Biochemist: Which surface does the binder cover? The target is a bacterial aspartate racemase, and the binder is a 64-residue minibinder.

Target sequence: MNSGEKTMIGVVGGMGPYAGLDLVQKIFDHTRAKTDQGHIPVSMISIPHSIGDRTKFLLDNSLTNPAIAIADVIHKLRGQGATVIGMPCNTAHAGPIFDEIQNRIPPDIFFVHMIQEVVRHIKNQYSSIQNVGILATTGTMKAKVYHDELIENKLNPVTISQDEQDTIVEPAIYDKGFGIKAYSNPVKLEARGKLETAVKLLFNEGAEVVILGCTEIPLALPESNYNGIPLIDSTAILARALILNSNPDLLKNN

Starting binder: GMSPEDEEEYREQLRLLLSYLQGLLERLEHMKKWAEKEAESTAGIEAAIEAVEAAIEEVKEALA

A model of the two together, with the target as the first chain:
Amino acid sequence: MNSGEKTMIGVVGGMGPYAGLDLVQKIFDHTRAKTDQGHIPVSMISIPHSIGDRTKFLLDNSLTNPAIAIADVIHKLRGQGATVIGMPCNTAHAGPIFDEIQNRIPPDIFFVHMIQEVVRHIKNQYSSIQNVGILATTGTMKAKVYHDELIENKLNPVTISQDEQDTIVEPAIYDKGFGIKAYSNPVKLEARGKLETAVKLLFNEGAEVVILGCTEIPLALPESNYNGIPLIDSTAILARALILNSNPDLLKNN
Amino acid sequence: GMSPEDEEEYREQLRLLLSYLQGLLERLEHMKKWAEKEAESTAGIEAAIEAVEAAIEEVKEALA
């Protein structure tokens, strides 16, 4: 019986699949463990074919809400013993999806809100800054996922122009020849180069930190800082929040 | 006095406590919504929310 009961973390993967893997890796990276047996138990369910496109639903509410399939995955994770659960997908945190998920899961599950955790991290670690750059997909930007959370916390969202979004950031993520979603391991240099340009543009517009607001962007920009500008890795923040809320004594100092 | 390393470690522990309390607040808000949906009393949950909000403010003051 002295099995050392650790709380199992659950991960709703598949949005995209490499974002799920990145979260699981970062959970282990931020866990104090000296042996295999010291690590936190983690269960990830990655069934990308079963979860509808988040942006398409937000643009056309007649489509099936992906919250239904996501809640089903959460119930499967709960059935395996996971009670602290994360979802590494920024767009899926939009209110019409996230609120519907919460309505479908009981409160013994702590479903950690990645966007809230990112903005709290900024408030807690960068208490003197006001201007927060958002580097994200067009869908995440249109859904105002970070914009609304930043405003609620009295921070000023900083964005690039629509033309820059269309010609620089969107292709870096979605281009079939070099975009991160097509080439995630390894990421192409052209995608990284475009994202570096976008960080510089955000800095020129007054950003003091930049949120990496698509869970594939940290794959291309893994460093914590670019030319003096902090890069806020939403996946790493979620990983640390999952550890803190499940097994706080195992969270590495940072 | 406290070394720079010890002071930063102390402040980091306060930031972790703040993050933990904020997560607890979110869990309590979910419990409240669920209780309302089930037509159950929220008075105990509301009292717990008030206590956690007060603790959050104290930790923020310590970090100021």

Structural biologist: The binder's first helix lies across the target's loop from Ile105 to Phe110, a helical stretch bearing Arg120, Asn124 and Gln125, and Leu244 on another helix. All structures and outcomes here come from computation, not from experiment.

Biochemist: The first candidate is W34F. Binder Trp34 rests on the target's Ile105, Pro106 and Pro107. Is the variant predicted to bind more strongly?

Structural biologist: No, far more weakly. Phe34 reaches only Pro107, and binder His30 loses its hydrogen bond to the target's Gln102 backbone. The smaller ring probably cannot span the loop as the indole does.

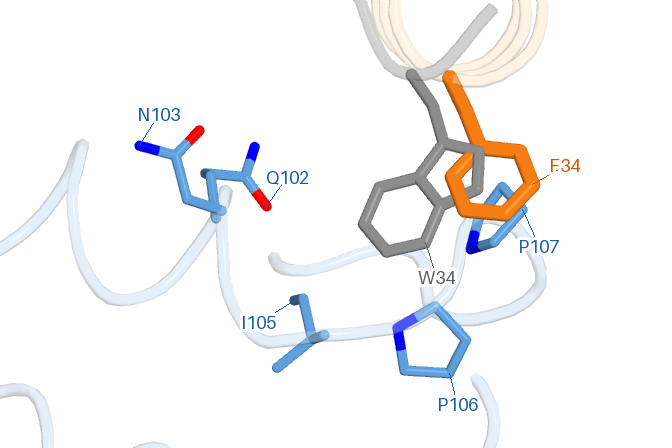
W34F, with the old side chain in gray, the new one in orange and target residues, including Ile105, Pro106 and Pro107, in blue. Here and below, any dashes link polar atoms that lie close in one sampled model; the text follows the consensus of the predictions, so the two can differ.

Biochemist: Binder Glu26 touches the target's Phe110 and Arg120, forming a salt bridge with the latter. Is E26V predicted to be harmful or helpful?

Structural biologist: Neither, apparently, so Glu26 stays. Valine keeps the Phe110 contact but gives up Arg120. Exposed salt bridges often yield little net energy, which may explain the tolerance.

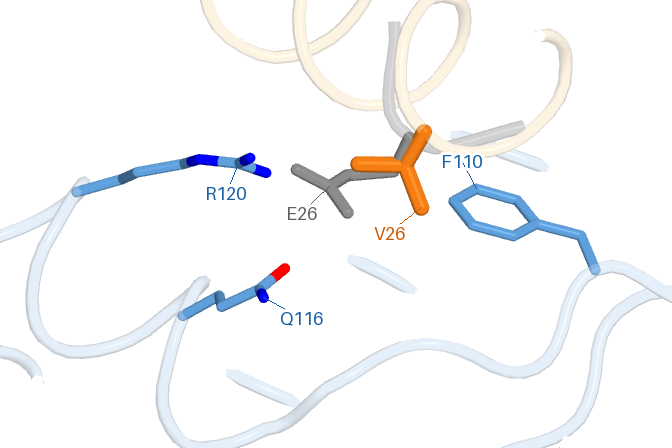
E26V beside target Phe110, Gln116 and Arg120.

Biochemist: Binder Glu12 hydrogen-bonds to the target's Gln125. Is a gain, a loss or no change expected from E12Q?

Structural biologist: No change, and the mutation is not kept. Gln12 only grazes Gln125, suggesting that this peripheral hydrogen bond contributes little.

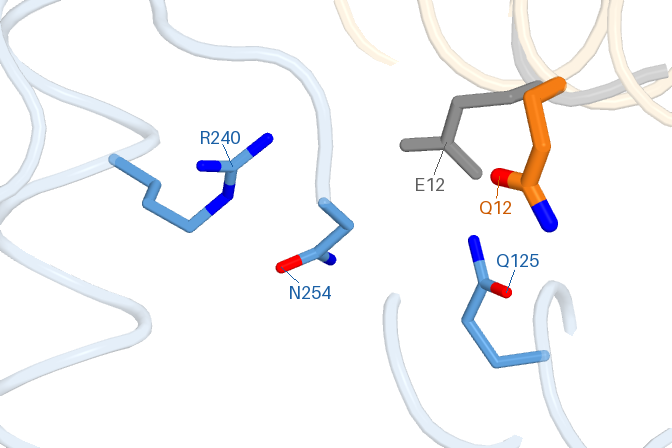
E12Q near target Gln125, Arg240 and Asn254.

Biochemist: Binder Met31 lies against the target's Pro107. Suppose I say M31V would impair recognition. True?

Structural biologist: True, and severely, in the prediction. Valine hardly reaches Pro107, and binder His30 loses both hydrogen bonds to the target's backbone. Methionine's length probably helps seat this whole section of helix.

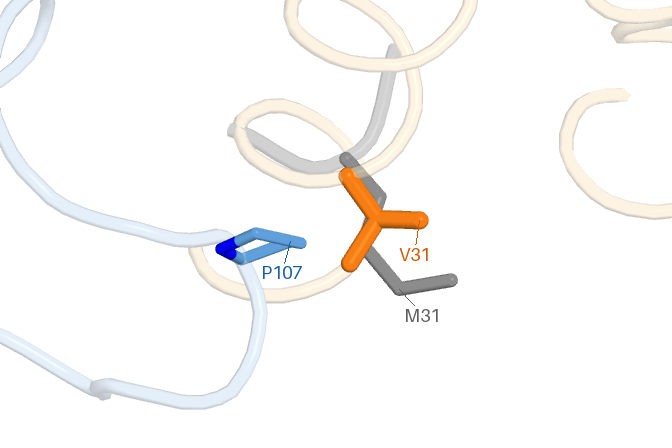
M31V next to target Pro107.

Biochemist: Binder Tyr20 leans on the target's Leu244. Does Y20F give a stronger binder in the model?

Structural biologist: No, it binds about as well, so tyrosine remains. Phenylalanine meets the same leucine, which suggests that the ring matters more than the hydroxyl.

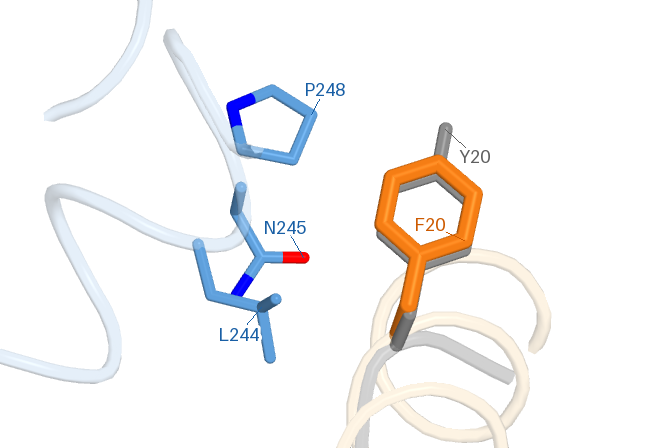
Y20F with target Leu244, Asn245 and Pro248.

Biochemist: Binder Arg27 sits against the target's Phe110. Would R27Y hurt or help?

Structural biologist: It is predicted to hurt badly. The binder no longer has a reliable placement, so I cannot describe new contacts. Arginine's long, flexible chain and flat, charged tip can both suit an aromatic face, and a rigid ring may be a poor substitute.

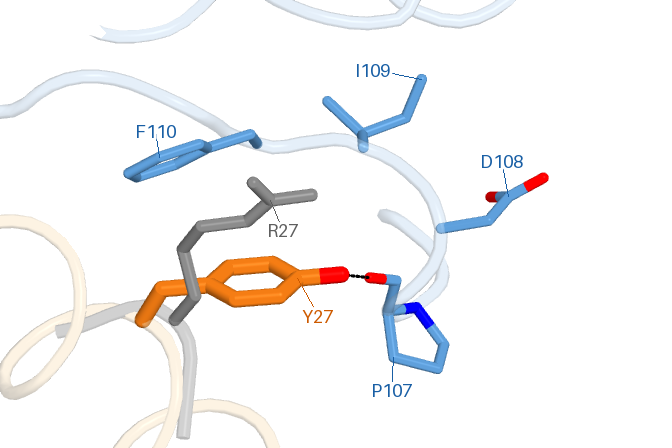
R27Y by the target loop from Pro107 to Phe110.

Biochemist: R27I puts an aliphatic side chain in place of that arginine on the target's Phe110. Gain, loss or no change?

Structural biologist: A large predicted loss, again with no trustworthy docking arrangement. Hydrophobicity alone seems insufficient, though neither candidate tells us whether arginine's charge or its shape counts more.

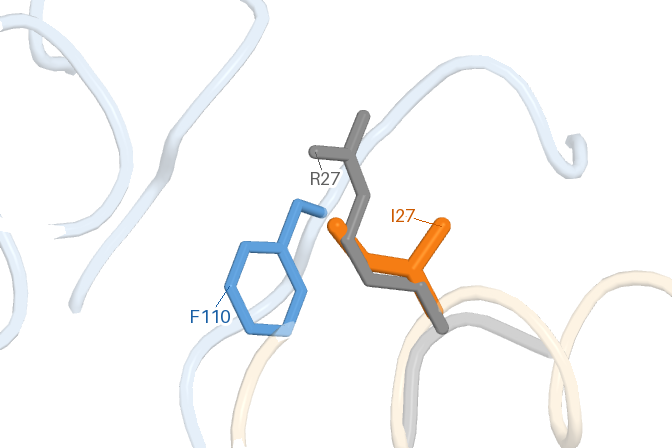
R27I beside target Phe110.

Biochemist: Binder Ser19 just brushes the target's Asn124 and Leu244. Is it true that S19I would impair recognition?

Structural biologist: Yes, predicted recognition suffers greatly. Ile19 does settle against Leu244, so the contacts do not explain the loss. Perhaps extra bulk here disturbs how the helix sits.

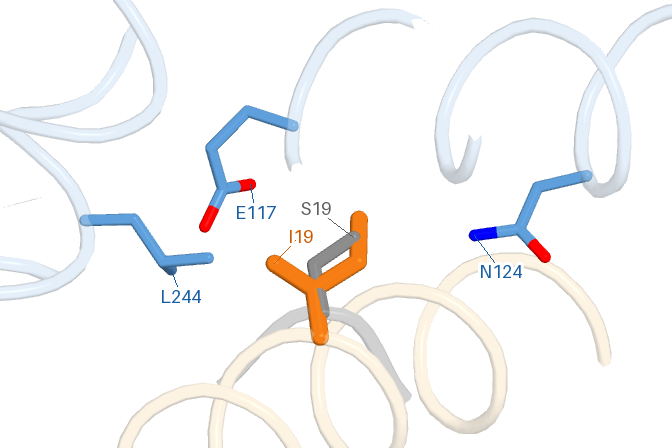
S19I among target Glu117, Asn124 and Leu244.

Biochemist: Binder Leu16 makes only glancing contact with the target's Arg240, Leu244 and Leu251. Is the L16Y variant expected to bind more tightly?

Structural biologist: No, much more weakly. Yet Tyr16 touches Leu251 and hydrogen-bonds to the target's Arg240 and Asn254 backbone. Those additions leave the result unexplained, although bonds to a chain end, which is often mobile, may be worth little.

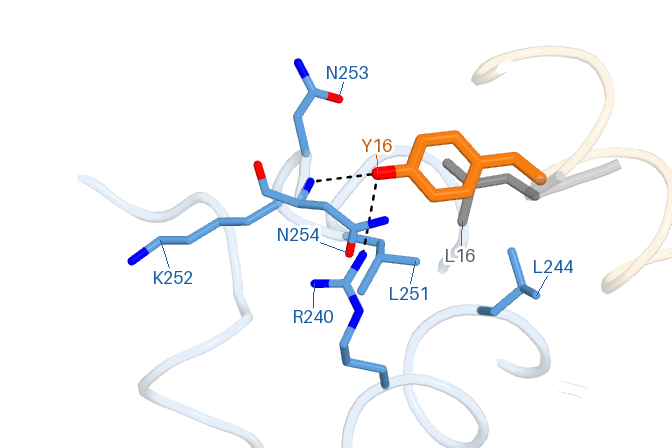
L16Y with target Arg240, Leu244, Leu251 and Asn254.

Biochemist: Back to binder Tyr20, which contacts the target's Leu244. Is Y20W harmful or helpful?

Structural biologist: Helpful, according to the prediction, and this becomes the best design so far. Trp20 has the same partner, Leu244. Since tyrosine and phenylalanine perform alike, I infer that the broader indole covers the leucine better.

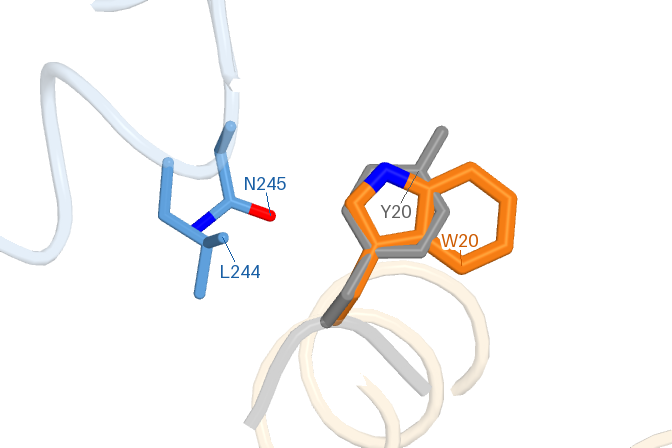
Y20W against target Leu244 and Asn245.

Biochemist: With Trp20 in place, binder Ser19 still scarcely meets the target's Asn124 and Leu244. Does S19Y bring a gain, a loss or no change?

Structural biologist: A computed loss. Tyr19 contacts the target's Glu117, Arg120, Leu244 and Asn245, with hydrogen bonds to Glu117 and Asn245. However, Arg120 loses its packing with binder Gln22 and its salt bridge to binder Glu26. The ring may gain its contacts at its neighbors' expense.

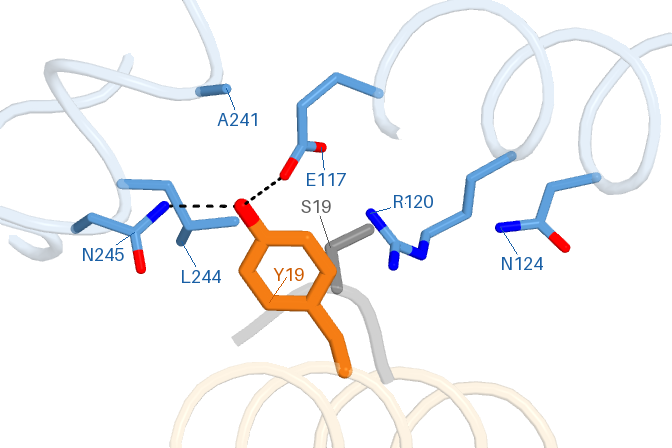
S19Y among target Glu117, Arg120, Leu244 and Asn245.

Biochemist: S19T adds just a methyl to that serine at the fringe of the target's Asn124 and Leu244. Would it impair recognition?

Structural biologist: It would, the model says. Thr19 keeps a hydroxyl and gains contact with Leu244, yet fares worse. The contacts give no clear cause, but even slight added bulk seems unwelcome.

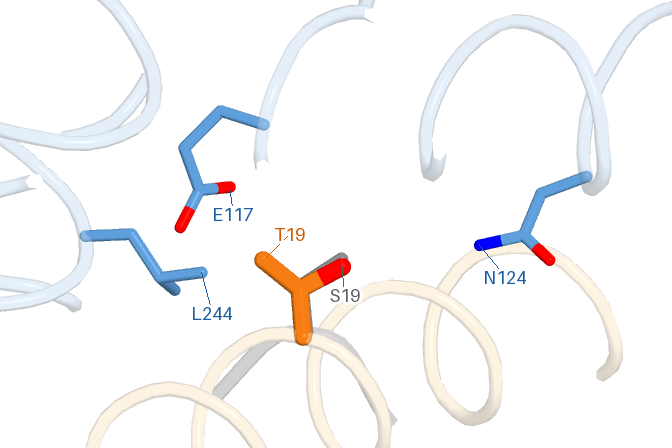
S19T near target Glu117, Asn124 and Leu244.

Biochemist: Binder His30 nestles against the target's Gln102, Ile105 and Pro107, hydrogen-bonding to the backbone of the first two. Does H30T make a stronger binder?

Structural biologist: No, a far weaker one is predicted. Thr30 merely skims Gln102. Binder Met31 also loses Pro107, and binder Trp34 loses Ile105 and Pro106. Threonine is probably too short to replace an imidazole that anchors its neighbors on the loop.

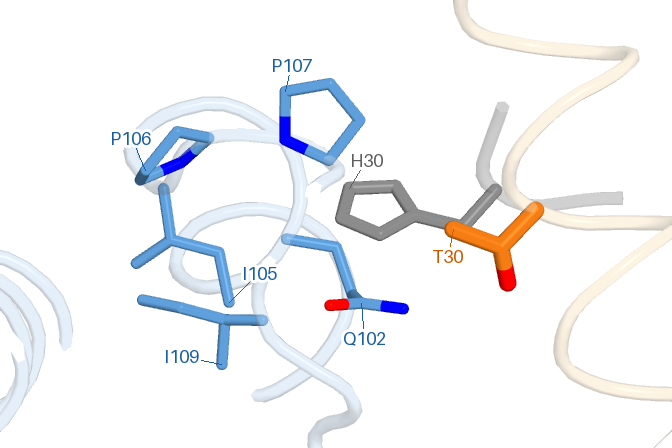
H30T facing target Gln102, Ile105, Pro106 and Pro107.

Biochemist: In the best design so far, binder Glu26's one contact is the salt bridge to the target's Arg120. Does E26D harm or help?

Structural biologist: It apparently helps predicted binding, so Asp26 joins Trp20 in the best design so far. It keeps the salt bridge and touches the target's Phe110, despite lying near the like charge of target Glu117. Valine reaches Phe110 without the bridge and brings no gain, so the benefit may come from a short side chain that does both.

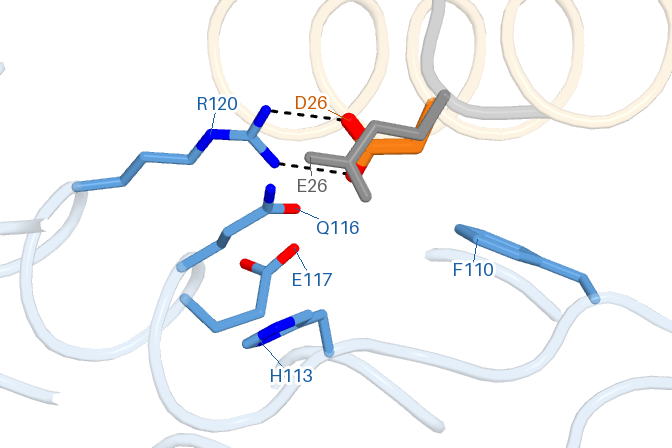
E26D with target Phe110, Glu117 and Arg120.

Biochemist: On that background, S19V replaces the binder serine that lightly touches the target's Asn124 and Leu244. Gain, loss or no change?

Structural biologist: A predicted loss. Val19 meets Leu244, while binder Glu12 gains a hydrogen bond to target Asn254 and binder Leu16 reaches target Leu251. None of that accounts for the decline, but every replacement here is larger than serine and does worse, which suggests limited room.

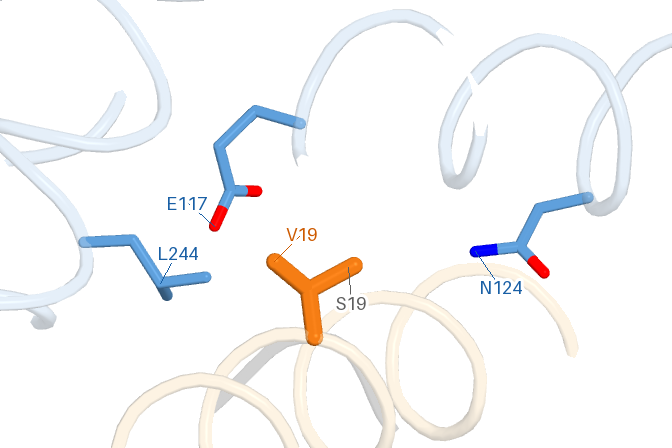
S19V beside target Glu117, Asn124 and Leu244.

Biochemist: Binder Gln22 now lies along the target's Arg120. Say I claim that Q22V would impair recognition. True?

Structural biologist: True, with a large predicted drop. Val22 still touches Arg120, and binder residues 12, 15 and 16 gain contacts, while binder His30 loses its packing on target Gln102. The cause is unclear, but a short, branched side chain may shift the helix and suit this polar patch less well.

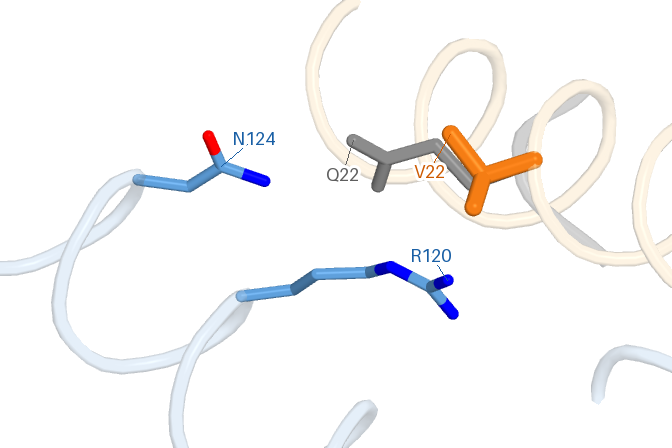
Q22V near target Arg120 and Asn124.

Biochemist: Which design comes out best overall?

Structural biologist: The one carrying Y20W and E26D. It is predicted to bind far better than the starting design, and its interface is modelled with confidence.

Final binder: GMSPEDEEEYREQLRLLLSWLQGLLDRLEHMKKWAEKEAESTAGIEAAIEAVEAAIEEVKEALA

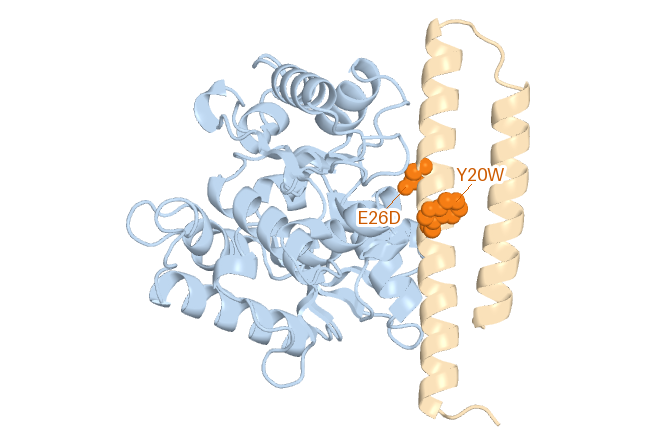
The whole final complex, with the target in pale blue, the binder in pale orange and the changed side chains, Trp20 and Asp26, as orange spheres.

Biochemist: So what does this target want from a binder?

Structural biologist: The predictions favor a close fit to the target's Ile105 to Phe110 loop. On the binder, that means His30 for backbone hydrogen bonds, the long Met31 on Pro107, the broad Trp34 across Ile105 to Pro107, and Arg27 on Phe110. Further along, they favor a large aromatic, Trp20, on the target's Leu244, and the short acid Asp26 and polar Gln22 at its Arg120. Binder Arg15 and Lys37 hydrogen-bond to the target's backbone at Asn124 and Asn103, but their importance is untested. Binder position 12 accepts glutamate or glutamine.

The predictions argue against shrinking binder residues 30, 31 or 34, trading Arg27 for a hydrophobic residue, placing valine at 22 or tyrosine at 16, and enlarging Ser19. On this surface, extra contacts alone do not promise stronger predicted binding.